# An antibody Fv against a phage integrase domain

The target was the N-terminal SAM-like domain of a phage integrase from Geodermatophilus: MTVAAWSEQWLAAQTGIKPSTRYRYGSLLRTHVLPLWGRYRLADVTHAEVAAWVASLRSKASAPSTVRQAHRVFSLLLELAVRDGRIPAIRPPAFPCRG

The starting antibody Fv was: VH: EVQLVESGGGLIQPGGSLRLSCVVSGFDSFLSLESWIRQAPGKGLEWVSVIYFVNRKSYADSVKGRFTISRDSSQNTLYLQMNSLRAEDTAVYYCARYQNTKEAWGQGTLVTVSS VL: DIQMTQSPSPLSASVGDRVTITCQASQDTYKYLNWYQQKPGKAPKLLIHDFSTLQAGVPSRFSGSGSGTDFTFTISSLQPEDIATYYCQQAMDVPWTFGGGTKVEIK

A model of the two together, with the target as the first chain:
């Protein structure tokens, strides 16, 4: 199962969130996550790769809040994948706190 | 612009081995995927293998255990090692790079497996 | 594996005609479908990704539509340089399977 396929199932499973939040999750996935990750197998995503991705978003002058939100949405879909037993307990690193 | 050039094709007997090379020139390879895709003469396209930025790999069932994709980052070169070749492996082999919704292909190299 | 069935194959049309090619997937691909053009003796070229988004430099006469299992590729006014074989490809799951292709010829 690719990240793209899982993201569709994950987004459909978000039944308890506001419509505006669902729209924002979809936008973040389409704009920032899926162009780079969509073809990856879900089981092949590593902590090191996600960290490198976050660093890349920062170096490309993406707004810091957008970087955090894209990272958060990707983390949420991976957390559900772990909880549902689709992948081992692999989690993207927490977004570093900056003072 | 990204350019890809395949080499190493040729005529080989069944059971033989052959290594294809793909030299990739151009831009930033961050989070890119490189693939081999083949096309038998007069037939359609068949995905063969992919290697991800951190060297994770996947293969079509038809080549699994016989073909190995690899990369030499210092030479910007992608490889396909083909062992235990069969007549049905006869095809033009293309390499391709996908990155950030863009995809570039080489011009292909012909592999003919015939006794 | 997700099988992709493409029709028609082949297709003959006149310059200026509207050309329509369909692609049907054996499983839901949502919107993760690509269209390629392959001219004789050349490598395939990606024209459309995510079912409807044109690659840079692709003429606006090319378009894609559909969702789920049923997708359509359209050339609004066929030009002589559009003689090629067109392939769909699902990008939802590995192996990334291609349709059988549609060879477009000018009458």
């Amino acid at each position: 199962m690719t990240v793209a396929a899982w993201s569709e199932q994950w987004l459909a499973a978000q039944t308890g969130i506001k419509p505006s939040t669902r729209y924002r999750y979809g936008s973040l996935l389409r704009t920032h996550v899926l162009p780079l990750w969509g073809r990856y197998r879900l089981a092949d995503v590593t902590h090191a790769e996600v960290a490198a991705w976050v660093a890349s978003l920062r170096s490309k002058a993406s707004a810091p809040s957008t970087v955090r939100q894209a990272h958060r949405v990707f983390s949420l879909l991976l957390e559900l994948a772990v909880r549902d037993g689709r992948i081992p307990a692999i989690r993207p690193p927490a977004f570093p706190c900056r003072g | 612009e990204v350019q890809l050039v395949e080499s190493g094709g040729g005529l080989i007997q069944p059971g033989g081995s052959l290594r294809l090379s793909c030299v990739v020139s151009g831009f930033d390879s961050f989070l890119s995927l490189e693939s081999w895709i083949r096309q038998a003469p007069g037939k359609g396209l068949e995905w063969v293998s992919v290697i991800y930025f951190v060297n994770r790999k996947s293969y079509a069932d038809s080549v699994k255990g016989r073909f190995t994709i690899s990369r030499d980052s210092s030479q910007n070169t992608l490889y396909l090692q083909m062992n235990s070749l069969r007549a049905e492996d006869t095809a033009v082999y293309y390499c391709a790079r996908y990155q950030n919704t863009k995809e570039a292909w080489g011009q292909g190299t012909l592999v003919t497996v015939s006794s | 594996d997700i099988q992709m069935t493409q029709s028609p194959s082949p297709l003959s049309a006149s310059v200026g005609d509207r050309v329509t090619i369909t692609c049907q997937a054996s499983q839901d691909t949502y919107k993760y479908l690509n269209w390629y053009q392959q001219k004789p003796g050349k490598a395939p070229k990606l024209l459309i990704h995510d079912f409807s988004t044109l690659q840079a430099g692709v003429p606006s006469r090319f378009s894609g539509s559909g969702s789920g299992t049923d997708f359509t590729f359209t050339i609004s006014s066929l030009q002589p340089e559009d003689i090629a074989t067109y392939y769909c490809q699902q990008a939802m799951d590995v192996p990334w399977t291609f349709g059988g292709g549609t060879k477009v010829e000018i009458k």

All structures and outcomes here came from computational prediction, not measurement, and real binding may differ. Residues are numbered sequentially along each chain, not by an antibody numbering scheme.

The site had two parts. The heavy chain mainly covered target residues from Pro35 to Ser56, including hydrophobic Leu36, a loop bearing Arg39, Tyr40 and Arg41, and acidic Asp44 and Glu49. The light chain reached the same loop and also lay against the target's N-terminal helix, around Ala4, Ala5 and Glu8. Each mutant was made from, and compared with, the best design so far, called the parent.

## The target's central loop and its flanking helices

The first mutant had asparagine in place of heavy-chain Tyr98 and histidine in place of light-chain Trp96. It ranked lower than the parent. The original rings, in CDR-H3 and CDR-L3, had both rested against target Arg39, and the tyrosine had hydrogen-bonded to the backbone of target Pro35. Smaller side chains probably covered the arginine less well, although the mutant could not be placed reliably on the target.

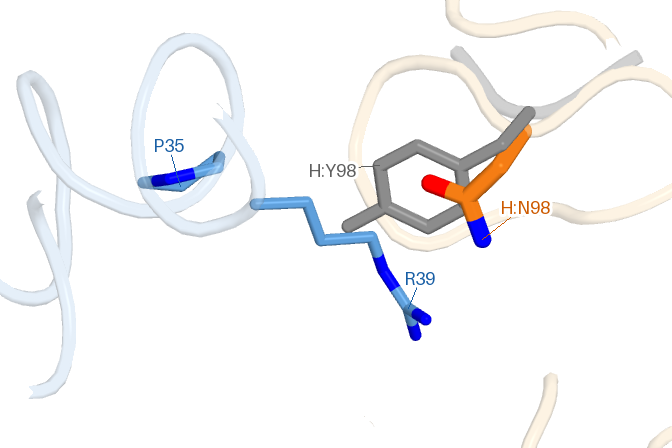
Asparagine (orange) in place of heavy-chain Tyr98 (gray), with target Pro35 and Arg39 (blue). These views use one predicted model apiece and draw its polar contacts as dashes; some don't hold up in repeat predictions, and the text doesn't count them.

Three heavy-chain swaps came next: asparagine in place of Asp28, proline in place of Ser32 and leucine in place of Arg56. Their predicted effect was negative. In CDR-H1, Asp28 had made no lasting contact and Ser32 had only grazed target Tyr40, whereas Arg56 in CDR-H2 had held target Asp44 by a salt bridge and a hydrogen bond to its backbone. Leucine's side chain can form neither, but no dependable binding geometry emerged to separate the swaps.

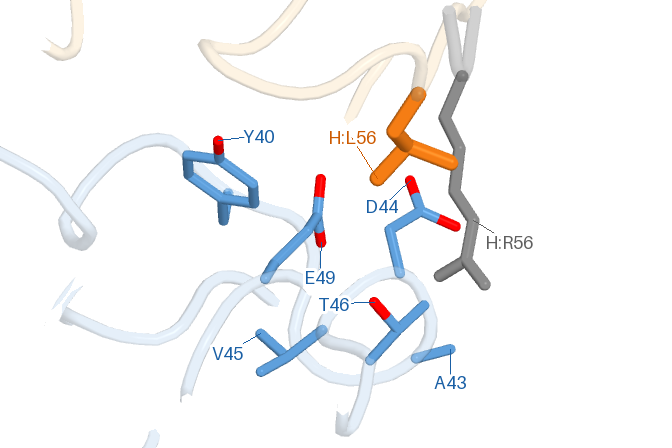
Leucine in place of heavy-chain Arg56, near target Tyr40, Asp44 and Glu49.

Alanine in place of heavy-chain Leu31 was predicted to be deleterious. This CDR-H1 leucine had nestled against target Leu36 and Trp53. The new contacts were uncertain, but a methyl group would presumably fill less of that hydrophobic patch.

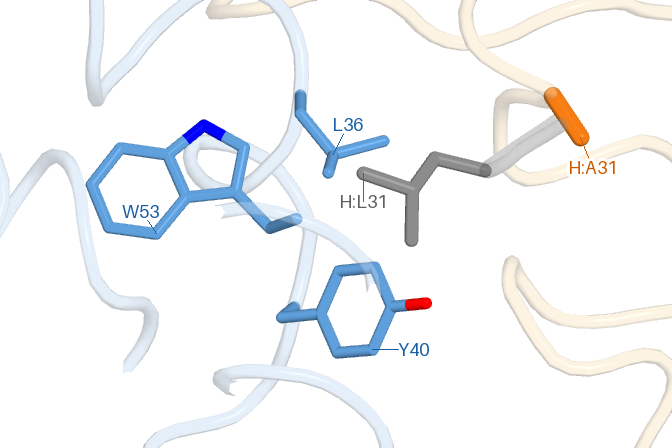
Alanine in place of heavy-chain Leu31, with target Leu36, Tyr40 and Trp53.

With isoleucine in place of heavy-chain Leu31 and histidine in place of light-chain Met92, predicted binding was reduced. The CDR-L3 methionine had touched target Ala5 and hydrogen-bonded through its backbone to target Thr2. Either its loss or isoleucine's different branching beside target Leu36 and Trp53 might have mattered; the modelled complex was too uncertain to tell.

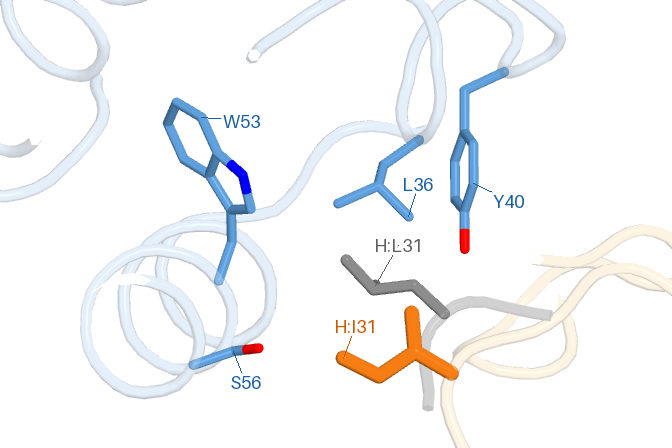
Isoleucine in place of heavy-chain Leu31, overlaid on the parent's pose beside target Leu36, Tyr40, Trp53 and Ser56.

A mutant with glutamate in place of heavy-chain Ser32 and aspartate in place of heavy-chain Ser58 ranked lower. The serines had only brushed target Tyr40 and Arg41, respectively. Such light contacts did not explain the result, and the mutant's position remained unresolved.

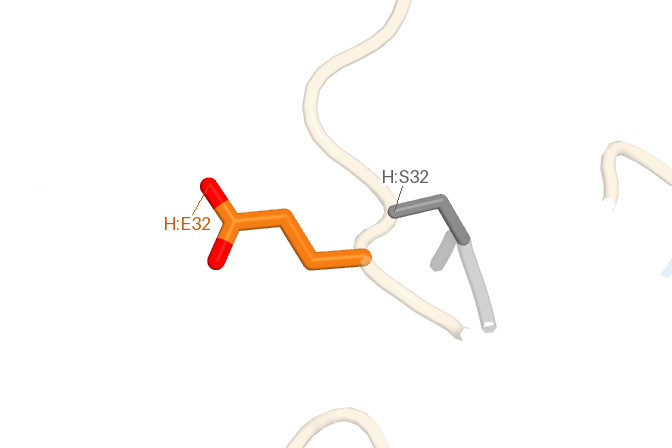
Glutamate in place of heavy-chain Ser32, overlaid on the parent's pose.

Asparagine in place of heavy-chain Leu31 had a negative predicted effect. No reliable complex emerged, but in this parent a polar amide was plausibly a poor substitute for leucine against target Leu36 and Trp53.

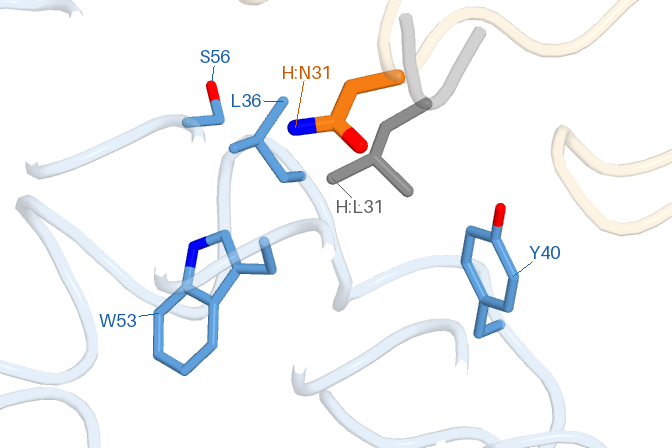
Asparagine in place of heavy-chain Leu31, overlaid on the parent's pose beside target Leu36, Tyr40, Trp53 and Ser56.

The heavy chain then received glycine in place of Leu31, phenylalanine in place of Tyr52 and serine in place of Asn100. The combination was predicted to be deleterious. Leu31 and Asn100 had both contacted target Leu36, while Tyr52 in CDR-H2 had leaned on target Tyr40 and hydrogen-bonded to the backbone of target Arg39. Phenylalanine lacks tyrosine's hydroxyl and glycine has no side chain, so several losses may have contributed, though the new contacts could not be assigned.

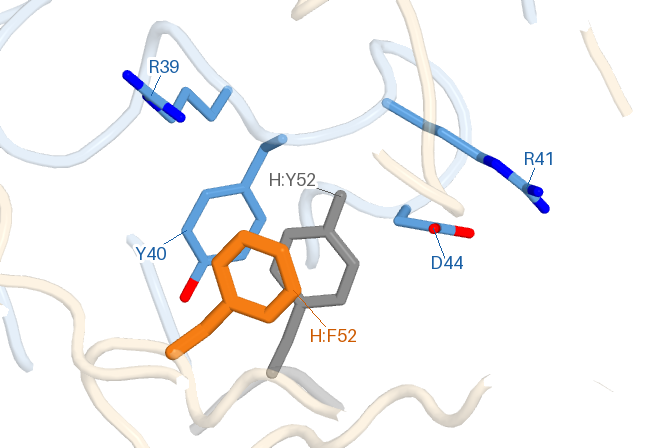
Phenylalanine in place of heavy-chain Tyr52, with target Arg39, Tyr40, Arg41 and Asp44.

## CDR-H2 and the acidic patch

Threonine in place of heavy-chain Val54, together with histidine in place of heavy-chain Ser58, improved predicted binding. Threonine, similar to valine in shape but bearing a hydroxyl, kept the contact with target Glu49 and added a hydrogen bond to it. Histidine reached further than serine, lying against target Arg41 and hydrogen-bonding to target Asp44. Both seemed suited to this charged surface, although neither was tested alone. This mutant became the parent.

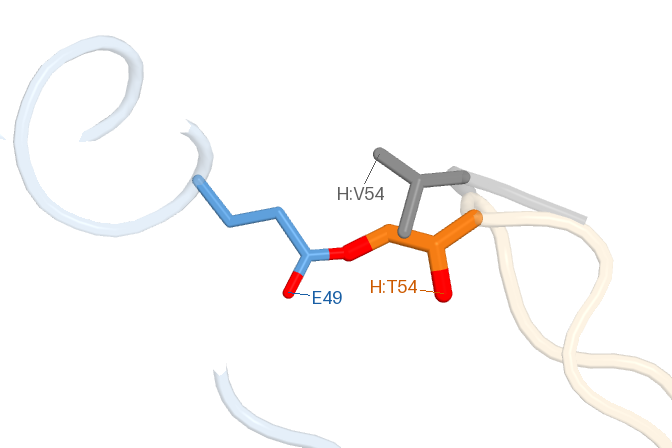
Threonine in place of heavy-chain Val54, with target Glu49.

Lysine in place of heavy-chain Arg56 ranked higher and was carried forward. It kept a positive charge and still touched target Asp44, but the salt bridge disappeared, as did a hydrogen bond from heavy-chain Tyr52 to the backbone of target Arg41. The contacts did not account for the gain.

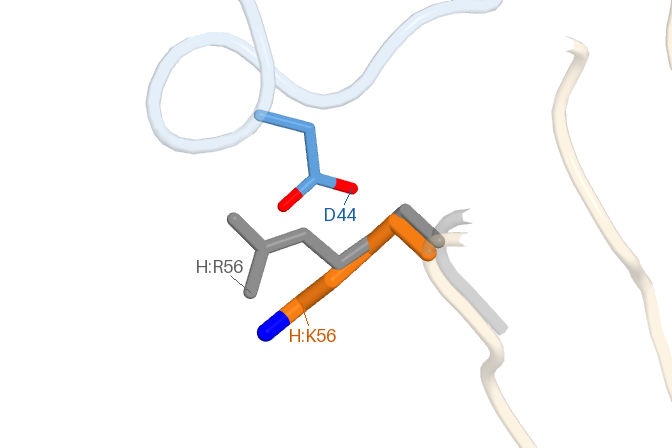
Lysine in place of heavy-chain Arg56, with target Asp44.

## CDR-H1 and the two CDR3 loops

The next mutant combined asparagine in place of heavy-chain Leu31, tyrosine in place of heavy-chain Gln99 and tyrosine in place of light-chain Met92. It was predicted to be strongly beneficial and became the parent. Where the CDR-H3 glutamine had lacked a steady partner, Tyr99 covered target Pro35 and Leu36, a nonpolar surface suited to a ring. Light-chain Tyr92 met target Met1 and Ala5 but gave up the backbone hydrogen bonding to target Thr2.

Heavy-chain Asn31 only skimmed target Leu36, losing leucine's contacts with target Trp37 and Trp53, while neighbouring heavy-chain Ser32 gained hydrogen bonds to target Tyr40 and the Leu36 backbone. Since asparagine alone had been unfavorable earlier, the tyrosines may have outweighed its cost, or the altered surroundings may have accommodated it. No single swap could be credited.

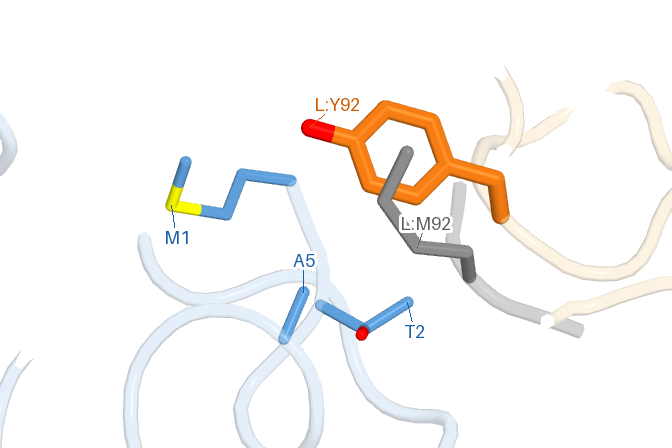
Tyrosine in place of light-chain Met92, with target Met1, Thr2 and Ala5.

For glycine in place of heavy-chain Asn100, the predicted effect was negative. The backbone hydrogen bond with target Pro35 survived and another formed to target Arg39, but the close fit against the proline was lost. That loss, or greater flexibility in CDR-H3, may have been responsible.

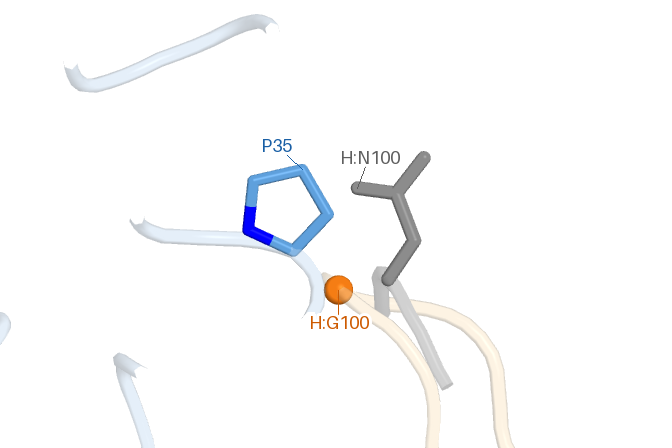
Glycine in place of heavy-chain Asn100, with target Pro35.

Glutamate in place of light-chain Trp96 sharply reduced predicted binding. Tryptophan had made only marginal contact with target Arg39 in this parent, and glutamate formed a salt bridge to it. However, heavy-chain Ser32 lost its hold on target Leu36 and Tyr40, while CDR-H2 gained contacts. The bulky ring may have supported the arrangement of the loops in a way that a charge pair could not.

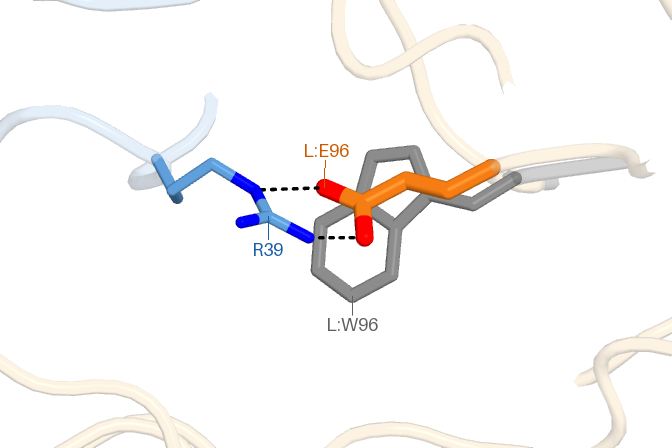
Glutamate in place of light-chain Trp96, with target Arg39.

## The light chain at the N-terminal helix and central loop

With leucine in place of light-chain Tyr30 and threonine in place of light-chain Ala91, the design ranked lower. Both original residues had been at the margin of contact; leucine in CDR-L1 now met target Ala5, and threonine in CDR-L3 pressed against target Arg39. Heavy-chain hydrogen bonds shifted, with Ser32 losing its bond to target Tyr40 and Tyr52 its bond to target Asp44, perhaps offsetting the gains.

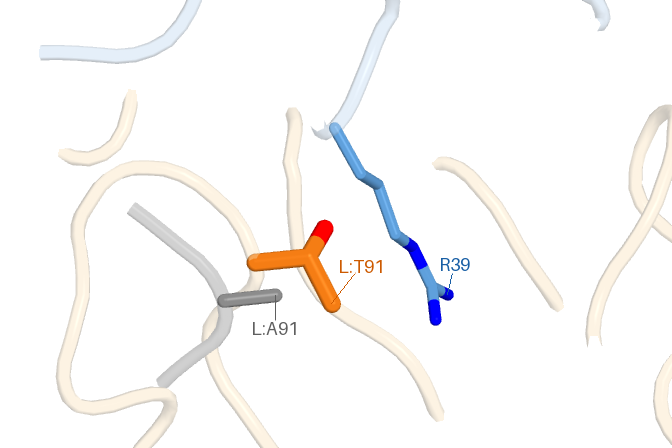
Threonine in place of light-chain Ala91, with target Arg39.

Leucine in place of light-chain Tyr30 was then paired with serine in place of light-chain Tyr32, and the predicted effect was strongly negative. Leucine contacted target Ala5 and Gln9. Tyr32 had lain along target Ala4 and Ala5, hydrogen-bonding to their backbones and to target Glu8, whereas serine scarcely reached the helix. Light-chain Lys31 also lost its salt bridge to target Glu8. Removing Tyr32 was the likelier cause, though that swap was not isolated.

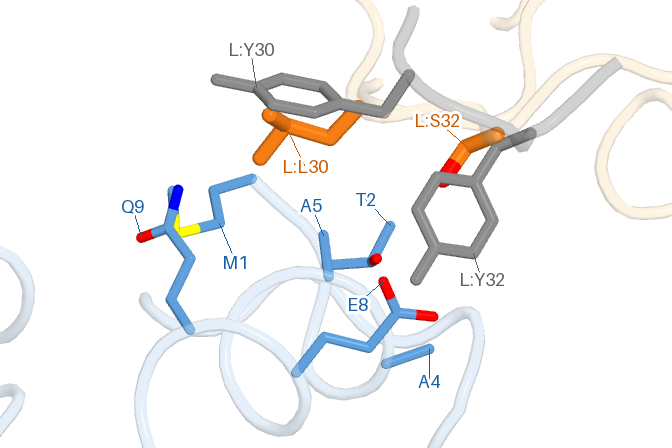
Serine in place of light-chain Tyr32 and leucine in place of light-chain Tyr30, near target Ala4, Ala5, Glu8 and Gln9.

On its own, threonine in place of light-chain Ala91 was predicted to be deleterious. It again pressed against target Arg39, and although some heavy-chain contacts formed, heavy-chain Ser32 and Leu33 lost interactions with target Tyr40. Extra bulk here apparently disturbed the fit around the central loop.

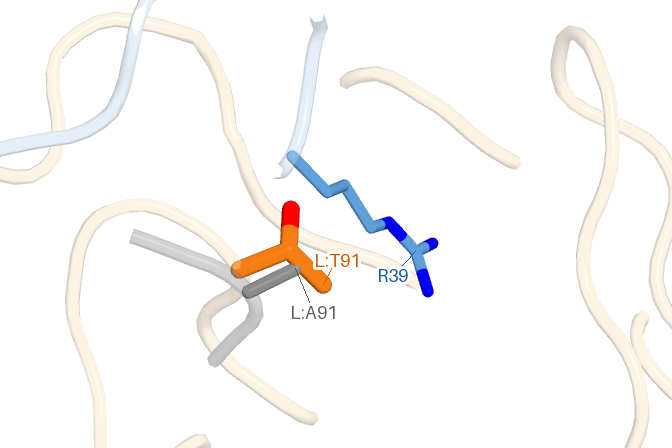
The single swap of threonine in place of light-chain Ala91, with target Arg39.

## The interface as a whole

The best design carried heavy-chain Asn31, Thr54, Lys56, His58 and Tyr99, with light-chain Tyr92. It ranked far higher than the start, and its interface was predicted with moderate confidence.

Its sequence was: VH: EVQLVESGGGLIQPGGSLRLSCVVSGFDSFNSLESWIRQAPGKGLEWVSVIYFTNKKHYADSVKGRFTISRDSSQNTLYLQMNSLRAEDTAVYYCARYYNTKEAWGQGTLVTVSS VL: DIQMTQSPSPLSASVGDRVTITCQASQDTYKYLNWYQQKPGKAPKLLIHDFSTLQAGVPSRFSGSGSGTDFTFTISSLQPEDIATYYCQQAYDVPWTFGGGTKVEIK

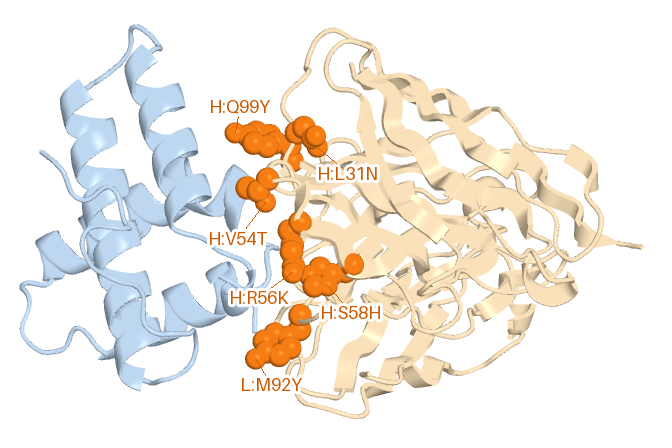
The final complex, with the target pale blue, the binder pale orange and side chains that differ from the start as orange spheres.

The predictions favored aromatic side chains across the site: heavy-chain Tyr99 over target Pro35 and Leu36, heavy-chain Tyr98 and Tyr52 on the central loop, and light-chain Tyr32 and Tyr92 at the target's N-terminal end. Around target Arg41, Asp44 and Glu49, they favored polar or basic residues, namely heavy-chain Thr54, Lys56 and His58. Salt bridges joined heavy-chain Glu103 to target Arg39, light-chain Asp93 to target Arg41, and light-chain Lys31 to target Glu8.

They disfavored glutamate at light-chain 96, threonine at light-chain 91, glycine at heavy-chain 100, and the pair of swaps that removed light-chain Tyr30 and Tyr32. Replacing heavy-chain Leu31 was favorable only in the mutant that also gained two tyrosines. A new contact, even a salt bridge, did not ensure better predicted binding.